Student: The only tryptophan in this target, a DUF1048 domain-containing protein from Enterococcus villorum, lies in a largely helical site facing a minibinder.

The target sequence is: MMFRKMIEEKKDWHAYMNRVKKLPEDYQMVYKECRKYFFKVLSVETFQMAECLQEILDLFEEGSTNGKAVLDITGKDIAAFCDGLIESQKY

The starting binder is: MSEEELESEIEAFKRRLIRVAGFLLYMQIGDEEAVDEFIIGVINGDEEKIEKFKERLSDEKHRGEMNVANELERKYKEAEELEEELQ

Backbone model:
Amino acid sequence: MMFRKMIEEKKDWHAYMNRVKKLPEDYQMVYKECRKYFFKVLSVETFQMAECLQEILDLFEEGSTNGKAVLDITGKDIAAFCDGLIESQKY
Amino acid sequence: MSEEELESEIEAFKRRLIRVAGFLLYMQIGDEEAVDEFIIGVINGDEEKIEKFKERLSDEKHRGEMNVANELERKYKEAEELEEELQ
Repeated sequence: MMFRKMIEEKKDWHAYMNRVKKLPEDYQMVYKECRKYFFKVLSVETFQMAECLQEILDLFEEGSTNGKAVLDITGKDIAAFCDGLIESQKY
Repeated sequence: MSEEELESEIEAFKRRLIRVAGFLLYMQIGDEEAVDEFIIGVINGDEEKIEKFKERLSDEKHRGEMNVANELERKYKEAEELEEELQ
């Protein structure tokens, strides 16, 4: 039972990864930098980290569809952008 | 509430843990088979699989990844213990 549900959850992870891979290359690079930042910040717990990364993907999909540059979404200070997301997800 | 409702909530929590931690580790590490073996290890209580995966995260540059792996293992075991107390 639990193993079959794990297979279903894994299919969701693959679908999510495909969404990331469909982003323009510059978006993918900034997404990777955001992920690296979250893994280095000791104050971010696992559920919060996942929520922040999912929110970034949503923002990046919308921004790329509307023709925005990725730094127009995040600003030049990517760490500050990530810190702001951490604060907004705490509640 | 009822013990049946509480067991259902514990099951949902365990599923969410696996989804979230697998998502993070899969994206960051990129070795799908290694992450699969770790998650199976956590679900089944297979300490050999768990420690094999953690061995690759033992240096300081993987501290964040190790924290995620440890959190998944710890929280999953705590959920299993709570489930056993309802038996």

How should I read the effects of mutating the binder?

Tutor: As predictions: every structure and every effect on binding here is computed, not measured. Each step is compared with the current lead, the best design so far.

Student: What happens with Phe23 to Asp, Asp36 to Arg and Gly64 to Pro together?

Tutor: Predicted binding is greatly reduced, and no reliable complex emerges. Phe23 in helix 1 lies against the target's Trp13, Tyr16 and Leu53, while Asp36 in helix 2 pairs with its Lys10. Burying a charge, reversing another or putting proline in helix 4 could each be responsible.

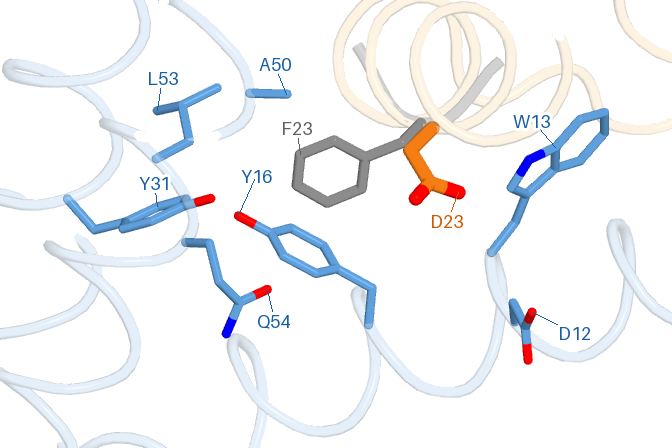
Phe23 to Asp near the target's Trp13, Tyr16 and Leu53, with the old side chain gray, the new one orange and target residues blue. The close-ups each come from a single predicted structure, whose polar contacts are dashed; the description keeps to bonds found in a majority of the models.

Student: And Leu24 to Phe alone?

Tutor: Predicted affinity falls sharply, leaving the binder's placement uncertain. Leu24 nestles against the target's Thr46, Met49 and Ala50, where a rigid ring is probably too bulky.

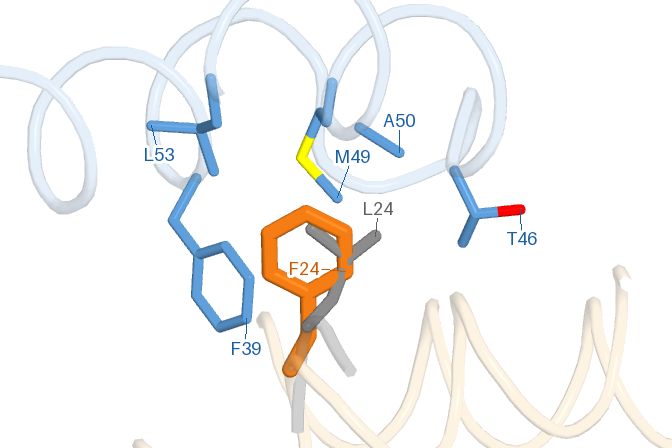
Leu24 to Phe near the target's Thr46, Met49 and Ala50.

Student: What about Arg63 to Leu, in helix 4?

Tutor: It is predicted to be neutral and is not kept. Contact with the target's Leu42 disappears, and binder Glu71 loses hydrogen bonds to target Thr46. Binder Asn67 gains one to target Ser43, perhaps compensating.

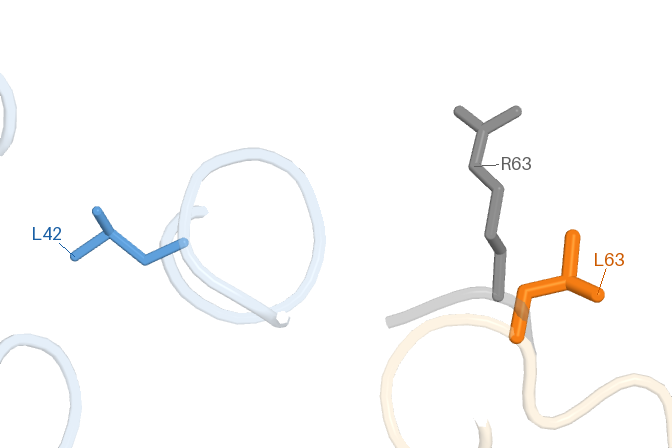
Arg63 to Leu beside the target's Leu42.

Student: Ile39 to Trp, in helix 2?

Tutor: Predicted binding is essentially unchanged, so isoleucine stays. Tryptophan still touches the target's Met6 and also reaches its Trp13, but extra contact need not bring a benefit.

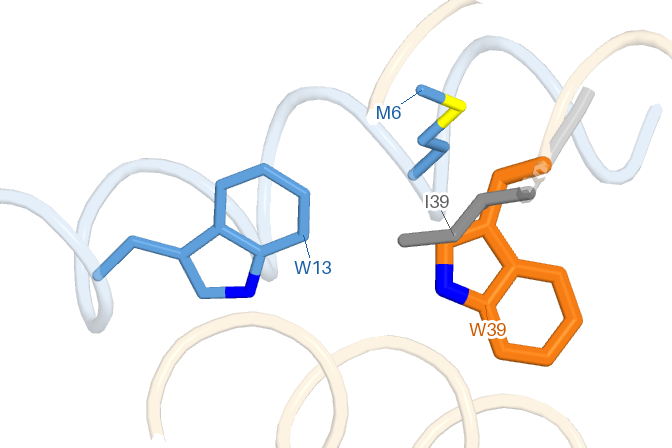
Ile39 to Trp with the target's Met6 and Trp13.

Student: How do Tyr26 to Leu, Met27 to Ser and Glu65 to Tyr fare?

Tutor: They are predicted to diminish binding severely, with no dependable arrangement. Serine is probably too short to replace Met27 among the target's Tyr16, Met17, Tyr31 and Arg35. But Glu65 rests against target Phe39, and even Tyr26, without steady contact, cannot be cleared.

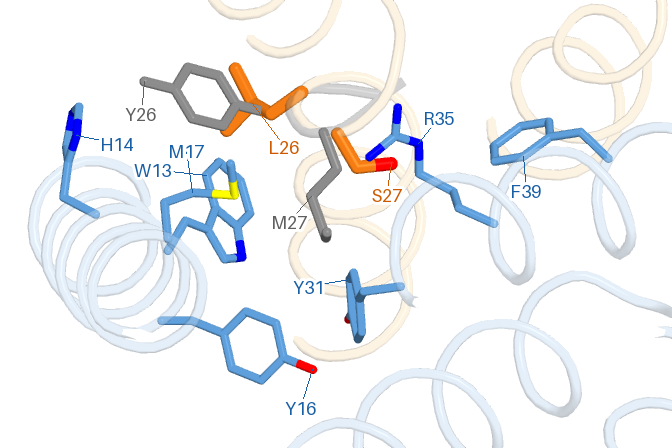
Met27 to Ser and Tyr26 to Leu, laid onto the earlier design's pose, near the target's Trp13, Tyr31 and Arg35.

Student: And Met27 to Gln?

Tutor: This is predicted to boost binding, and it becomes the current lead. Glutamine retains contact with the target's Met17 and Arg35, gives up its Tyr16 and hydrogen-bonds to its Tyr31. There is also a backbone hydrogen bond with Arg35. Similar reach with a polar tip seems to suit this partly polar pocket.

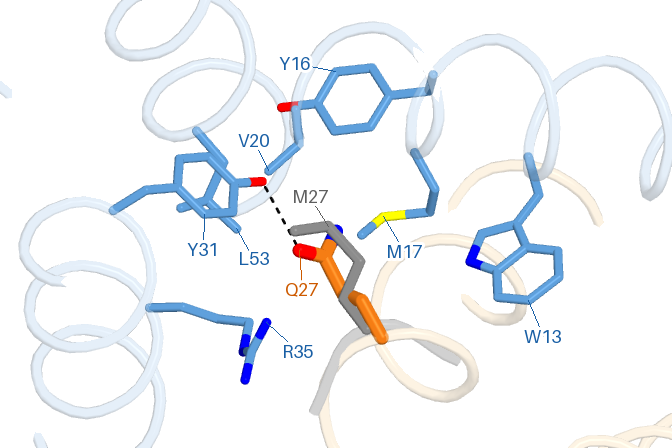
Met27 to Gln among the target's Met17, Tyr31 and Arg35.

Student: What of Glu7 to Leu, Tyr26 to Arg and Ile43 to Glu?

Tutor: Predicted affinity rises, and all three enter the current lead. Tyr26 by now touches the target's Lys10 and Trp13, as does its replacement. Position 7 has no steady contact either way, and position 43 leaves target Met2. Binder Val68 gains target Met49, but no single mutation can take the credit.

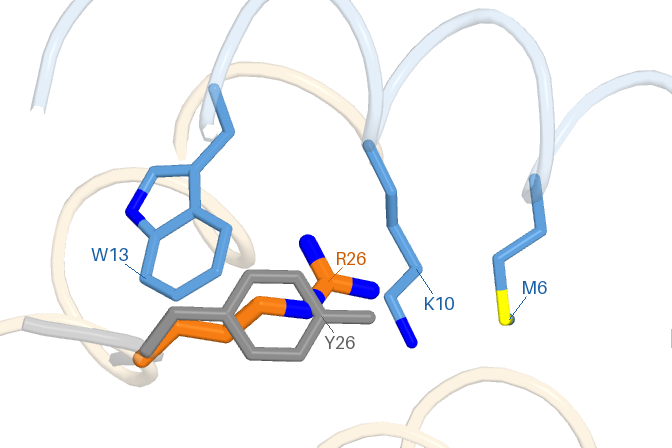
Tyr26 to Arg beside the target's Lys10 and Trp13.

Student: Arg16 to Lys, in helix 1?

Tutor: Predicted binding holds about level, and arginine remains. Both offer a long, positively charged side chain that lies against the target's Phe47.

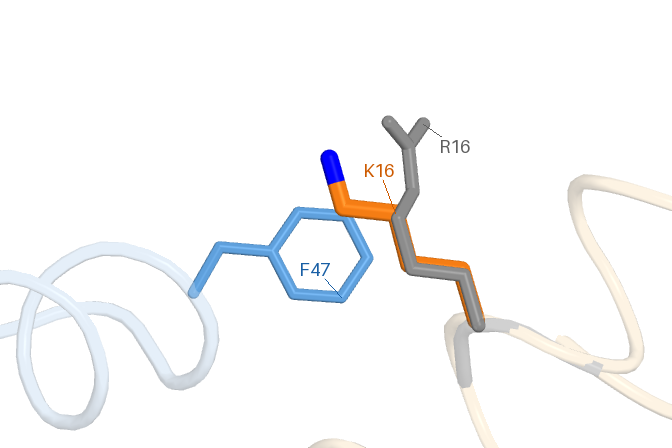
Arg16 to Lys beside the target's Phe47.

Student: What does Glu65 to Leu do?

Tutor: The variant is predicted to bind far more weakly. Leucine still touches the target's Phe39, but binder Gln28 loses its hydrogen bond to target Arg35. Glutamate may help organize that polar neighborhood.

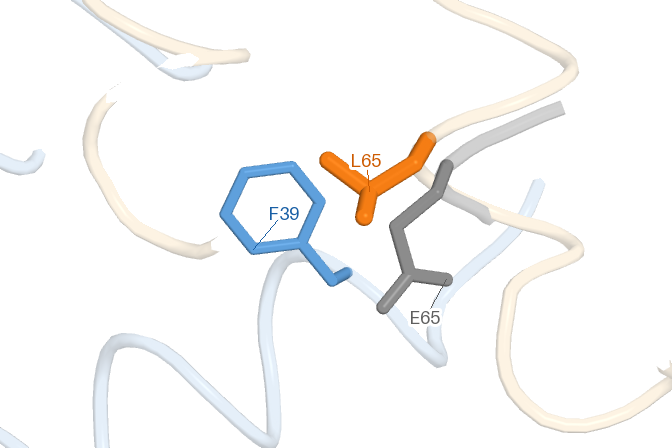
Glu65 to Leu beside the target's Phe39.

Student: And Gln28 to Leu, in helix 1?

Tutor: It is predicted to be strongly deleterious. Leucine touches the target's Arg35 and Phe39 but cannot reproduce glutamine's hydrogen bond to Arg35. Nonpolar contact appears to be a poor substitute.

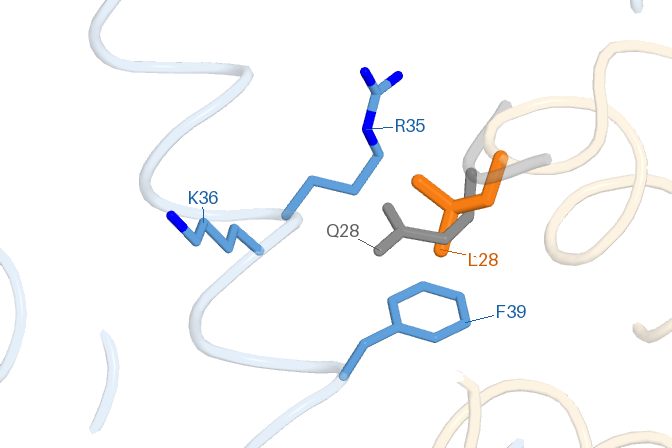
Gln28 to Leu near the target's Arg35, Lys36 and Phe39.

Student: How about Asp36 to Gln?

Tutor: Predicted binding is reduced. Aspartate touches the target's Met6 and forms a salt bridge with its Lys10, whereas neutral glutamine holds neither. The negative charge probably secures this end of the interface.

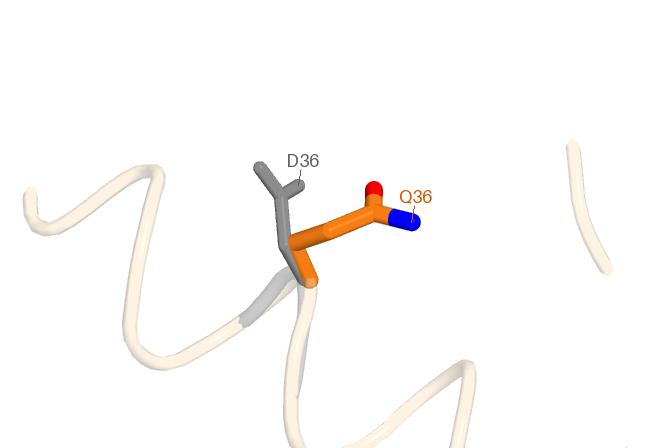
Asp36 to Gln, with the old binder laid onto the new pose and no target residue near enough to draw.

Student: Glu65 to Val?

Tutor: Predicted affinity falls steeply. As with leucine, contact with the target's Phe39 survives while the bond from binder Gln28 to target Arg35 goes. That repetition suggests position 65 supports it indirectly.

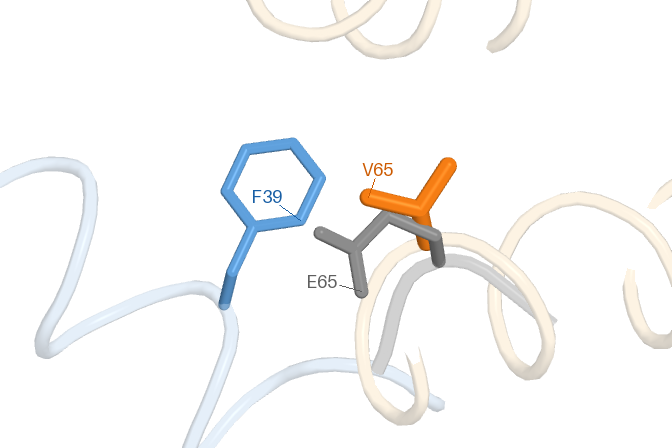
Glu65 to Val beside the target's Phe39.

Student: What about Ala21 to Ser, in helix 1?

Tutor: This design is predicted to bind more tightly and becomes the current lead. Neither residue steadily touches the target, so direct contacts do not explain it. Binder Asn67 and Val68 now engage target Ser43, and binder Leu24 reaches target Phe39, while other contacts lapse. The helices may settle differently.

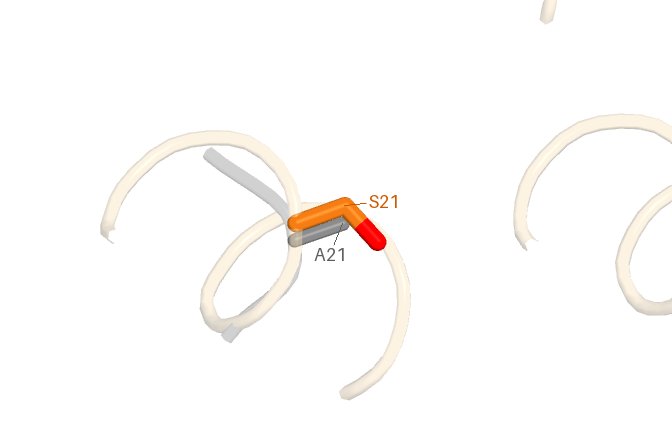
Ala21 to Ser, with no target residue close enough to show.

Student: And Gln27 to Ala?

Tutor: Predicted binding is greatly reduced. Alanine still meets the target's Arg35, but loses its Met17 and the hydrogen bond to its Tyr31. A methyl group apparently leaves the pocket underfilled.

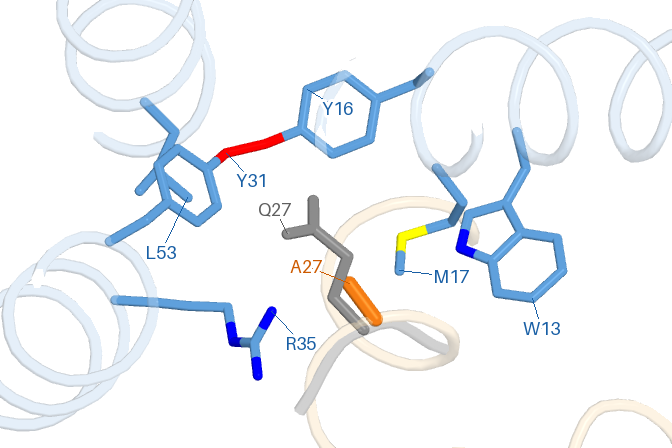
Gln27 to Ala near the target's Met17, Tyr31 and Arg35.

Student: Ile39 to Leu?

Tutor: The mutation is predicted to be neutral and is left behind. Steady contact with the target's Met6 disappears, so, given the tryptophan result, this position seems forgiving.

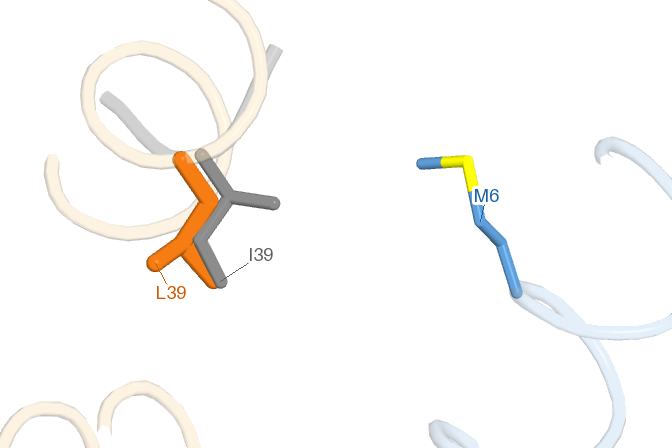
Ile39 to Leu near the target's Met6.

Student: What follows from Leu17 to Ala, Arg19 to Trp and Leu25 to Val?

Tutor: Together they are predicted to diminish binding. Tryptophan touches the target's Glu9 but forfeits arginine's salt bridge to its Asp12. Alanine offers less surface to target Phe47, and valine loses a glancing contact with target Phe39. Any of these could contribute.

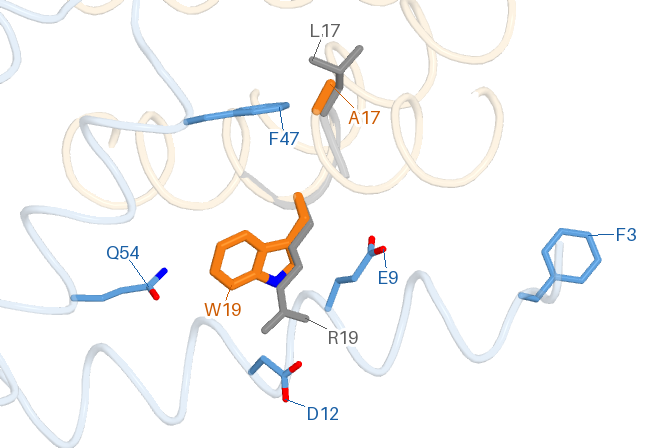
Arg19 to Trp and Leu17 to Ala near the target's Glu9, Asp12 and Phe47.

Student: And Leu24 to Ile, Gln27 to Asn and Glu43 to Asp?

Tutor: Predicted affinity falls drastically, with no trustworthy docking. Isoleucine branches earlier and may fit poorly by the target's Thr46 and Met49, while shorter asparagine may miss its Tyr31. Glu43 only grazes target Met6, making it a less likely cause, though the effects cannot be separated.

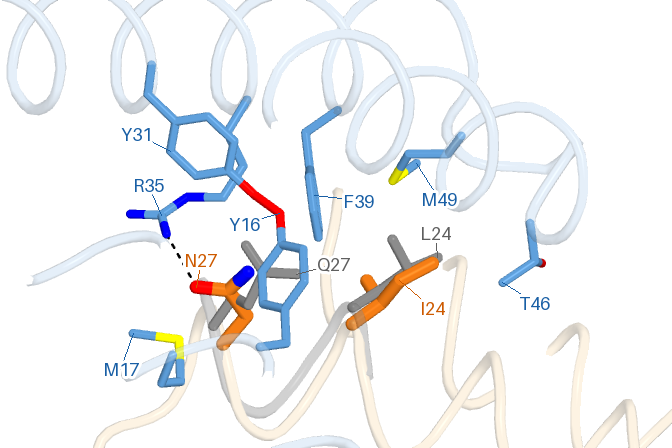
Leu24 to Ile and Gln27 to Asn near the target's Tyr31, Phe39, Thr46 and Met49.

Student: How about Leu7 to Glu, Gln28 to Gly and Glu71 to Pro?

Tutor: The set is predicted to be highly deleterious, and the complex becomes uncertain. Leu7 has no steady contact and Glu71 merely brushes the target's Val44, but glycine removes the side chain bonded to its Arg35. Glycine and proline can also destabilize helices, so the cause is unresolved.

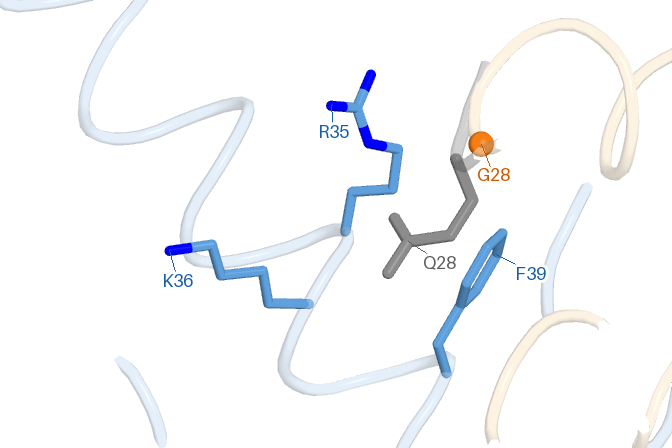
Gln28 to Gly near the target's Arg35, Lys36 and Phe39.

Student: And Ala12 to Ile, Arg15 to Ser and Phe23 to Tyr?

Tutor: This variant is predicted to bind more weakly. Position 12 stays clear of the target, and serine replaces a like-charge encounter with target Lys5 by a hydrogen bond. Tyrosine bonds to the backbone of target Asp12 and Trp13 but leaves its Ala50. Meanwhile binder Glu32 loses contacts with target Lys10 and His14, which may outweigh those gains.

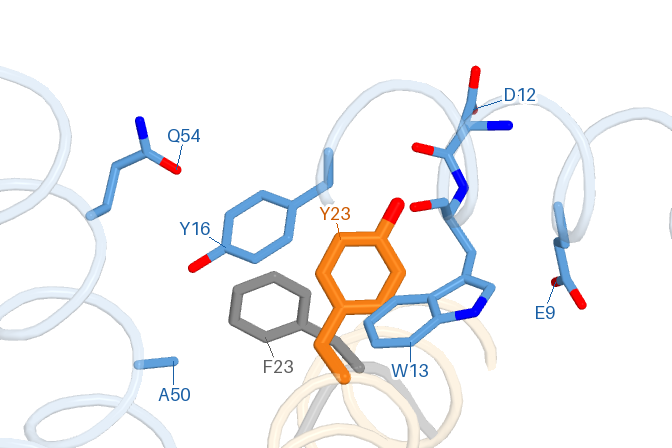
Phe23 to Tyr near the target's Asp12, Trp13, Tyr16 and Ala50.

Student: Which design comes out best overall?

Tutor: The one carrying Glu7 to Leu, Ala21 to Ser, Tyr26 to Arg, Met27 to Gln and Ile43 to Glu. Its interface is confidently modelled, and it is predicted to bind far more tightly than the start.

Its sequence is: MSEEELLSEIEAFKRRLIRVSGFLLRQQIGDEEAVDEFIIGVENGDEEKIEKFKERLSDEKHRGEMNVANELERKYKEAEELEEELQ

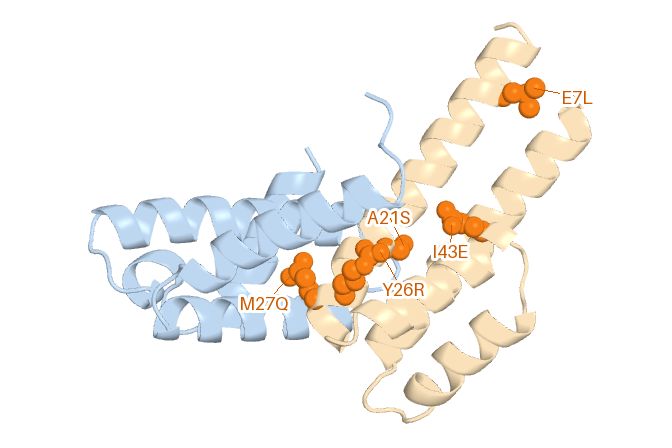
The final complex, with the target pale blue, the binder pale orange and side chains that differ from the start as orange spheres.

Student: So what does this target want from a binder?

Tutor: The predictions favor a helix with a fitted nonpolar face: Leu24 against the target's Phe39, Thr46, Met49 and Ala50, Phe23 by its Tyr16, and Phe13, Leu17 and Val20 around its Phe47. Alongside, they favor binder glutamines at 27 and 28, hydrogen-bonded to target Tyr31 and Arg35, with Glu65 nearby and serine at 21. Acidic binder residues at 32 and 36 complement target Lys10, and binder Arg19 pairs with target Asp12, though only position 36 is tested alone.

Binder positions 16, 39 and 63 tolerate the replacements tried. The predictions argue against an aromatic ring at 24, a short side chain at 27, aliphatic replacements at 28 or 65, and losing the negative charge at 36.